# Side-chain substitutions in a minibinder against a YbjN domain protein

The target was a YbjN domain-containing protein from a Clostridiaceae bacterium, and the binder had 67 residues. All structures and outcomes here were computed, not measured.

Target sequence: MLSAQLIKLARDNDWKVHADEQTVFGEYNGYLFTGLEGKRFKAFITSLAGISPDALQSLIRFLDENFDVLRLRNYDFADNFLCVRIREGLLPLTTDRMAYILGQISGMMSLGDLPADACAVCGDPAKSKGLYHGLYCHLHPTCLDQEPTDFVGSNDCEEENDYDSAATDDESVDAVDDRPKADPDATHD

Starting binder: GRYKLKKAEELNEEELEEVLKLARKHGVKATPKRPFMFVRRTKKSDYLYALFREGGKHFLYVFERKK

In silico complex, binder last:
Amino acid sequence: MLSAQLIKLARDNDWKVHADEQTVFGEYNGYLFTGLEGKRFKAFITSLAGISPDALQSLIRFLDENFDVLRLRNYDFADNFLCVRIREGLLPLTTDRMAYILGQISGMMSLGDLPADACAVCGDPAKSKGLYHGLYCHLHPTCLDQEPTDFVGSNDCEEENDYDSAATDDESVDAVDDRPKADPDATHD
Amino acid sequence: GRYKLKKAEELNEEELEEVLKLARKHGVKATPKRPFMFVRRTKKSDYLYALFREGGKHFLYVFERKK
Repeated sequence: MLSAQLIKLARDNDWKVHADEQTVFGEYNGYLFTGLEGKRFKAFITSLAGISPDALQSLIRFLDENFDVLRLRNYDFADNFLCVRIREGLLPLTTDRMAYILGQISGMMSLGDLPADACAVCGDPAKSKGLYHGLYCHLHPTCLDQEPTDFVGSNDCEEENDYDSAATDDESVDAVDDRPKADPDATHD
Repeated sequence: GRYKLKKAEELNEEELEEVLKLARKHGVKATPKRPFMFVRRTKKSDYLYALFREGGKHFLYVFERKK
């Protein structure tokens, strides 16, 4: 069920409400976003296809340095998509707060010269816009035959290990669509 | 948690092939001709692998987020 605040955000920016009434999607500052309701958070998802290494590092540093100020619950990646989850306390996020965060993320994307029309799958320019497994992005029709991923991702990493040799830790991973663990409330650990 | 850069290096052909195999294990249609990203998730950490191509060379960035 979409909150009044997320519906207002969508209307203020001429975004569409998905038929499932769980997501909104549209354009913000030239980049395409999907917004969705979570339990005690809002999430915004955008393609980073075409991002340069320097821009990716700057974006991650920005999110880390502003983690508390923006009240992030977490941020995560699946394929070329970035998901930013913003924590809600007892009160839901206001529309203005969400618009501010979208402005910050899209501003960093613009500052990093991300191509606004890069296909979310291949990175080449794509005129078509659509939903790739529910995520609003530029997308060539021929790229639609790719396997889906989600933010719980490919949790089929080998448990605990071996190819983390560059990282040297023994771990397993779990993953489920959406947000499995993507919501590690920091106080949880 | 925050993703911190742990590795940034140019890959030789053998290393590139290893990264491509790992990406394919994670569902990415990885080729040497295109950049891509994926996340490897373990009990203690998530690792963001980002492969970039410039000038015919391949550069791997790995970020770690501890759980």

The binder began with its sheet against the target. Its Met37, Phe52, Tyr61 and Phe63 covered a largely nonpolar patch around target Leu48, Pro53, Leu56 and Ile60, while its Tyr3, Val39 and Leu48 met target Phe77. Binder Arg41 and Arg65 formed salt bridges with target Asp76, and binder Arg34 formed one with target Asp124.

Each design was built from, and compared with, the best so far, called the incumbent. Substitutions always refer to the binder.

## 1. Arg2 to Leu, Gly27 to Gln, Arg40 to Pro

Predicted binding was weaker, and the starting design stayed. In a different pose, Leu2 still lay against target Asp64, while positions 27 and 40 lost marginal contacts. Proline lacks a backbone NH and may have disturbed the second strand, but its effect was not isolated.

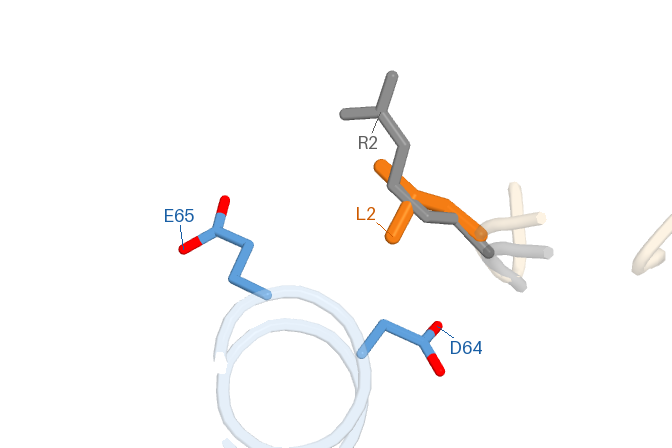
Arg2 to Leu near target Asp64 and Glu65, old binder overlaid on the new pose; in all close-ups, old side chains are gray, new ones orange and target residues blue. Here and below, any dashes link polar atoms that lie close in one sampled model; only those that persist from model to model count as bonds in the text.

## 2. Met37 to His, Arg41 to Ser, Lys43 to Tyr

This combination was expected to hurt greatly and was dropped. Met37 had nestled among target Leu48, Leu56 and Asn80, whereas the more polar histidine only grazed Asn80. Ser41 could not replace the salt bridge to target Asp76, and Tyr43 lost touch with target Glu171. Lost packing and lost charge pairing may both have mattered.

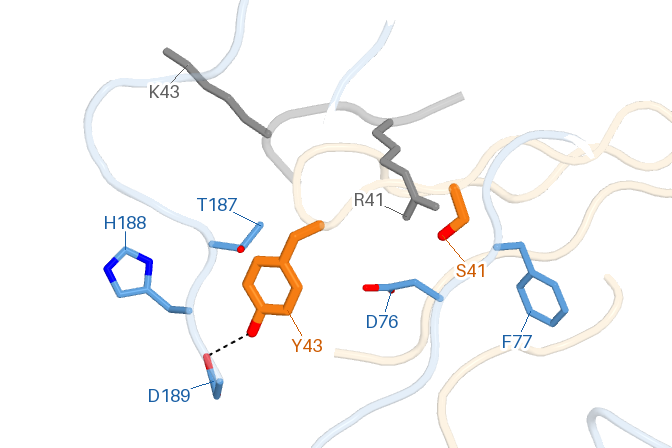
Arg41 to Ser and Lys43 to Tyr, overlaid on the new pose, with target Asp76, Phe77 and Thr187.

## 3. Phe52 to Leu

This substitution alone left predicted binding far weaker and was discarded. The phenylalanine, on the third strand, had covered target Ile51, Ser52, Pro53 and Leu56. With leucine, the binder could not be placed reliably, suggesting that a smaller greasy side chain was no substitute for the broad ring.

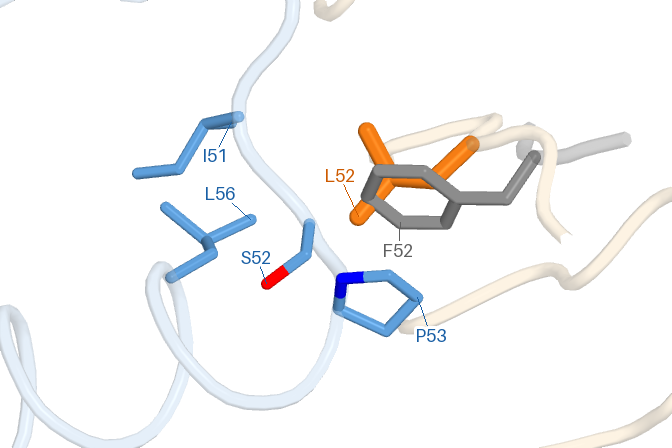
Phe52 to Leu beside target Ile51, Ser52, Pro53 and Leu56.

## 4. Arg40 to His

Predicted binding grew stronger, and this became the incumbent. Arg40, on the second strand, had only brushed target Asp162, and histidine found no lasting partner. The pose shifted, but the contacts did not explain the gain.

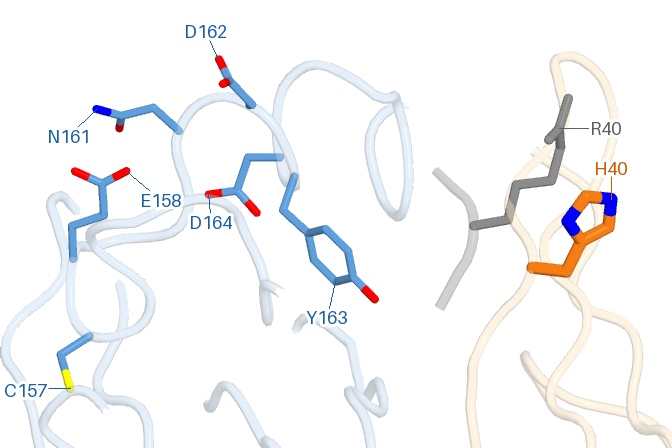
Arg40 to His near target Glu158, Asn161 and Asp162.

## 5. Glu14 to Ala, Glu15 to Gln, Pro35 to Asn

These substitutions were expected to help and were carried forward with His40. Neither the two helix positions nor loop position 35 held a steady target contact before or after, though the pose moved. Removing negative charge near an acidic target or freeing the loop could have contributed.

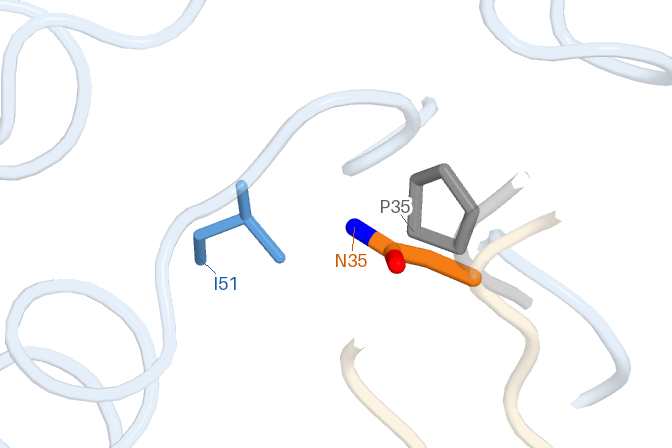
Pro35 to Asn near target Ile51.

## 6. Tyr3 to Val, His26 to Tyr, Arg41 to Ile

Predicted binding fell sharply, so the incumbent stood. Tyr3 had rested on target Tyr75 and Phe77 and hydrogen-bonded to Tyr75 and Asp76; in the new pose, valine met target Ile60 and Asp64 instead. Uncharged Ile41 lost the bonds to target Asp76 and Phe77, and position 26 remained out of contact. Losing hold of this target strand was a plausible cause.

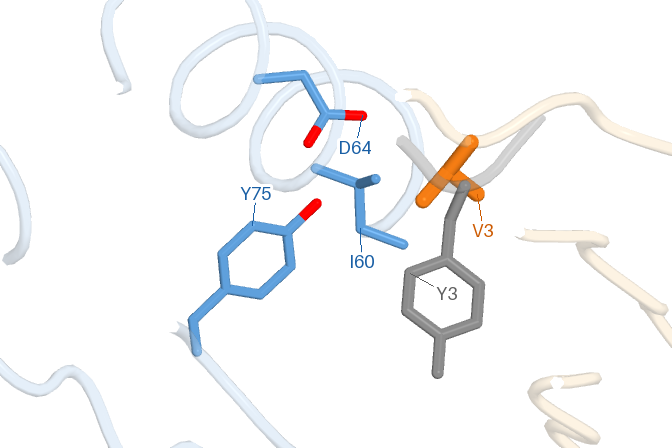
Tyr3 to Val, overlaid on the new pose, with target Ile60, Asp64 and Tyr75.

## 7. Arg2 to Trp, Arg41 to Ser

The pair was expected to hurt badly and was not kept. In the incumbent, Arg2 formed a salt bridge with target Asp68. Tryptophan gave this up, though it retained a hydrogen bond to the backbone of target Asp64. Ser41 had no stable contact in the changed pose, so both positions had lost an acidic partner.

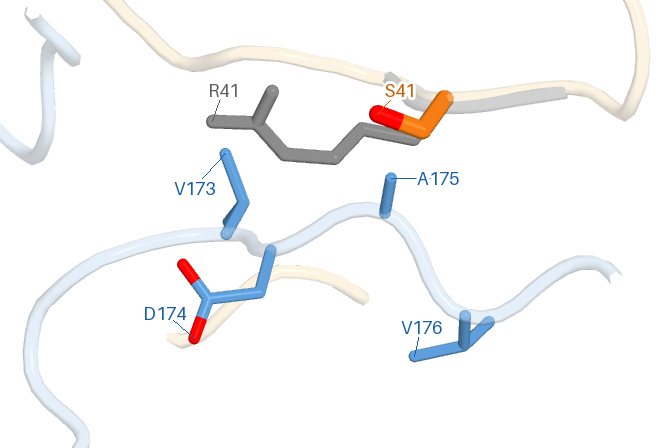
Arg41 to Ser, overlaid on the new pose, near target Val173 to Val176.

## 8. Phe52 to Ile

Much weaker predicted binding ruled out this design. Of the patch that phenylalanine had covered, isoleucine reached only target Pro53. The binder shifted: its Arg34 gained a salt bridge to target Asp79, but its Tyr3 and Arg41 lost hydrogen bonds. As with leucine, the ring's breadth seemed to be missed.

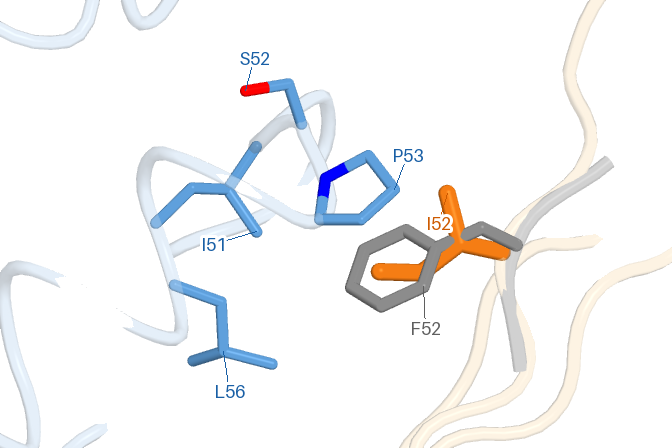
Phe52 to Ile, overlaid on the new pose, with target Ile51, Ser52, Pro53 and Leu56.

## 9. Arg24 to Lys, Lys29 to Arg, Arg65 to Glu

Binding was predicted to be weaker, and the incumbent remained. Position 24 had no steady partner, and position 29 moved from target Gln146 to Glu147 and Pro148. Glu65 lost the arginine's bonds to target Tyr75 and Asp76, and binder Tyr3 also loosened from that strand. Reversing the charge near Asp76 was the likeliest cause, though untested alone.

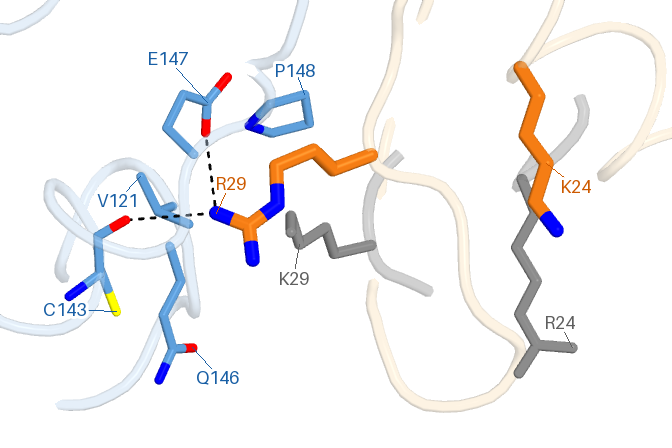
Lys29 to Arg and Arg24 to Lys, with target Gln146, Glu147 and Pro148.

## 10. Arg34 to His, Arg41 to His, Arg65 to Lys

Together these were expected to hurt substantially, and none was retained. His34 still touched target Cys122 but lost the salt bridge to Asp124. His41 let go of target Asp76, which Lys65 scarcely reached. Histidine is shorter and mostly neutral, and lysine lacks arginine's broad hydrogen-bonding tip, which may explain these losses.

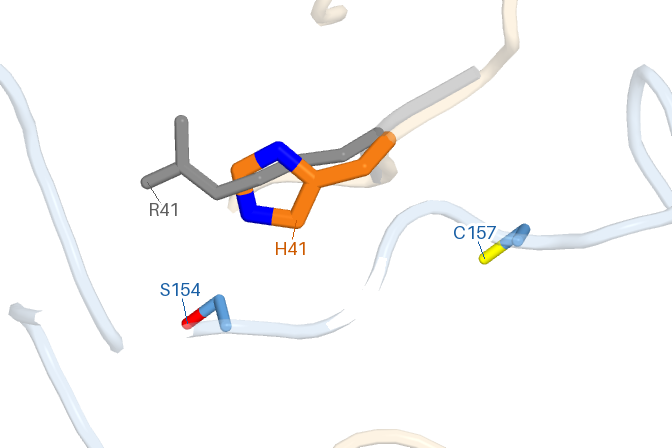
Arg41 to His, overlaid on the new pose, near target Ser154 and Cys157.

## 11. Met37 to Phe

Predicted binding was far weaker, and methionine stayed. The ring kept the old packing partners and added target Phe77, along with a backbone hydrogen bond to target Asp79. However, the binder shifted, and its Tyr3 traded bonds to target Tyr75 and Asp76 for contacts with Ile60 and Asp64. The rigid ring may have fitted less well than flexible methionine, despite its added contacts.

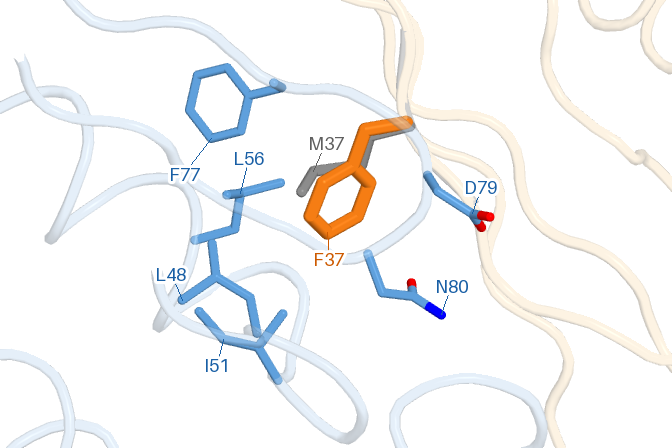
Met37 to Phe, overlaid on the new pose, with target Leu48, Leu56, Phe77 and Asn80.

## 12. Arg34 to Gly, Met37 to Ile, Phe52 to Gln

A large drop in predicted binding left the incumbent in place. In a different pose, Gly34 held no contact, Ile37 missed target Leu56, and polar Gln52 touched only target Pro53. Uncovering the nonpolar patch probably contributed, alongside the lost salt bridge.

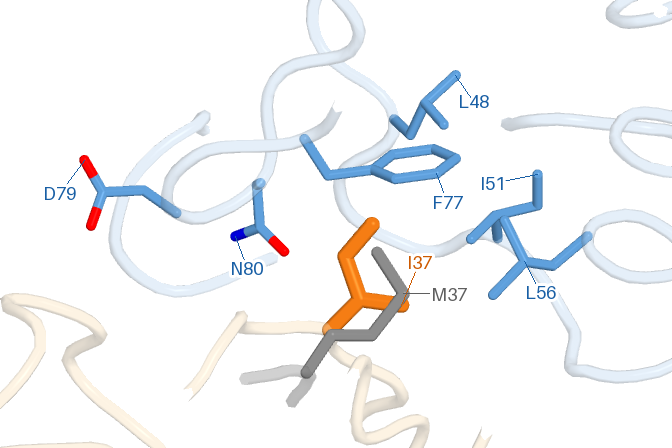
Met37 to Ile among target Leu48, Leu56 and Asn80.

## 13. Arg24 to Gln, Val39 to Ala, Phe63 to Tyr

This set was expected to hurt severely and was set aside. Gln24 stayed out of contact, and the smaller Ala39 hardly reached target Phe77. On the fourth strand, Tyr63 kept target Ile60 but lost Leu56 and Gln57 as the pose shifted. Either the lost bulk or the added hydroxyl could have spoiled the fit.

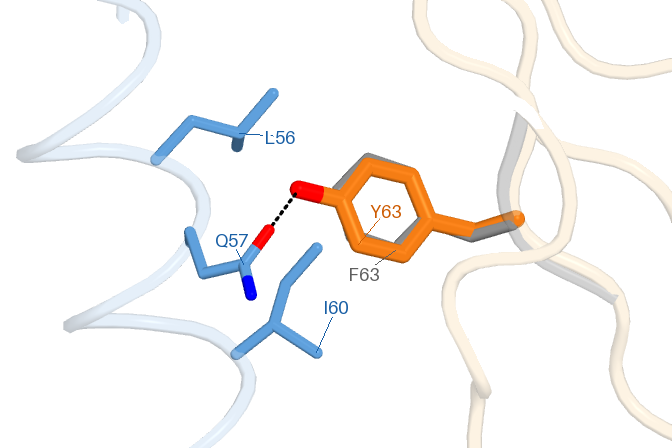
Phe63 to Tyr, overlaid on the new pose, with target Leu56, Gln57 and Ile60.

## 14. Arg34 to Val, Arg41 to Lys

The incumbent held, as predicted binding was much weaker. Lys41 preserved the salt bridge to target Asp76 but not the hydrogen bond to the Phe77 backbone. Val34 only leaned on target Cys122, without arginine's polar bonds. Keeping the charge at position 41 was thus insufficient in this pairing.

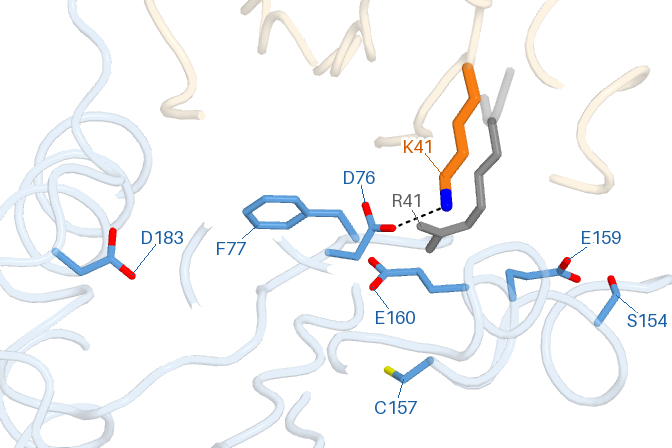
Arg41 to Lys near target Asp76 and Phe77.

## 15. Arg34 to Ser, Met37 to Val, Lys67 to Arg

These substitutions were expected to hurt considerably and were rejected. No dependable pose emerged, so new contacts could not be read. Lys67 had lacked a steady partner, making the shortening of the two interface side chains the more likely cause.

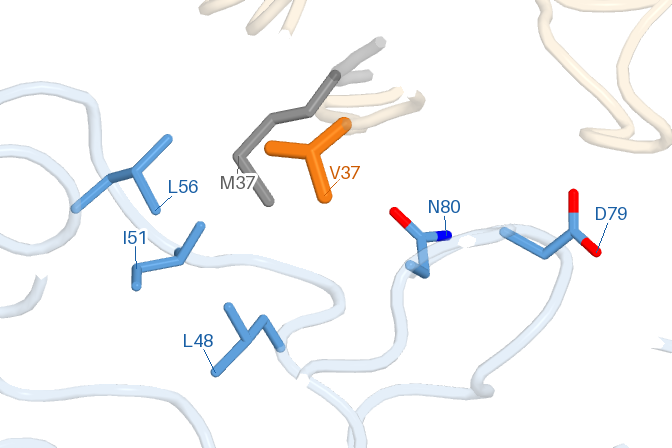
Met37 to Val beside target Leu48, Leu56 and Asn80.

## 16. Arg2 to Lys, Lys29 to Glu

Predicted binding was stronger, and this design became the incumbent. In a different pose, Lys2 retained only packing against target Asp64, losing the salt bridge to Asp68. Glu29 skimmed target Tyr132 and Gln146, where lysine had rested on Gln146. These sparser contacts did not account for the improvement.

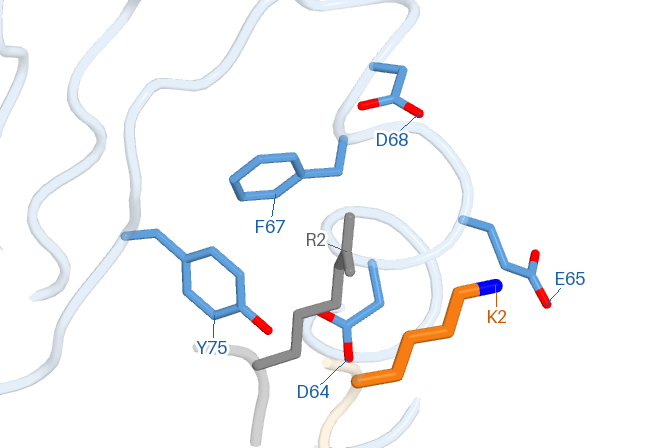
Arg2 to Lys near target Asp64, Phe67 and Asp68.

## What the predictions favor against this target

Design 16 was the best overall, with a confidently modelled interface and far stronger predicted binding than the start. It carried Lys2, Ala14, Gln15, Glu29, Asn35 and His40.

Final binder: GKYKLKKAEELNEAQLEEVLKLARKHGVEATPKRNFMFVHRTKKSDYLYALFREGGKHFLYVFERKK

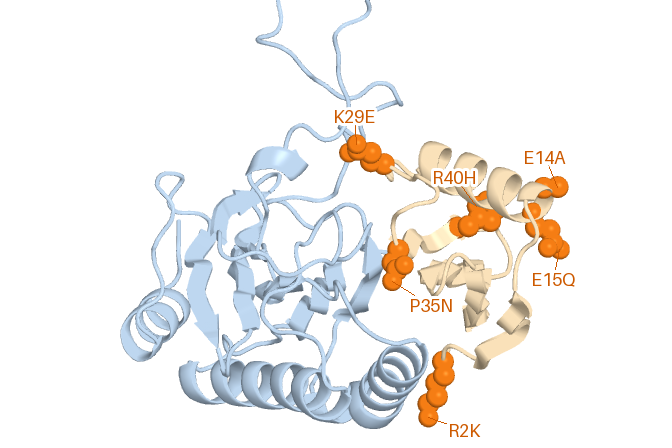
The final complex, with the target pale blue, the binder pale orange and substituted side chains as orange spheres.

The predictions favored a nonpolar binder face over the target's Leu48 to Ile60 region and Phe77. Single substitutions gave the clearest evidence: a broad aromatic ring at binder position 52 and flexible methionine at 37. Binder Tyr3, Leu48, Tyr61 and Phe63 completed this face.

Around it, the predictions favored long, positive side chains, with binder Arg41 paired to target Asp76 and binder Arg34, in the final pose, to target Asp79. Every design replacing either fared far worse, although always with other substitutions present.

The gains came from peripheral positions, for reasons the contacts left unclear. The predictions favored exploring there, while avoiding smaller side chains at 52, a rigid ring or shorter side chain at 37, and loss of those two arginines.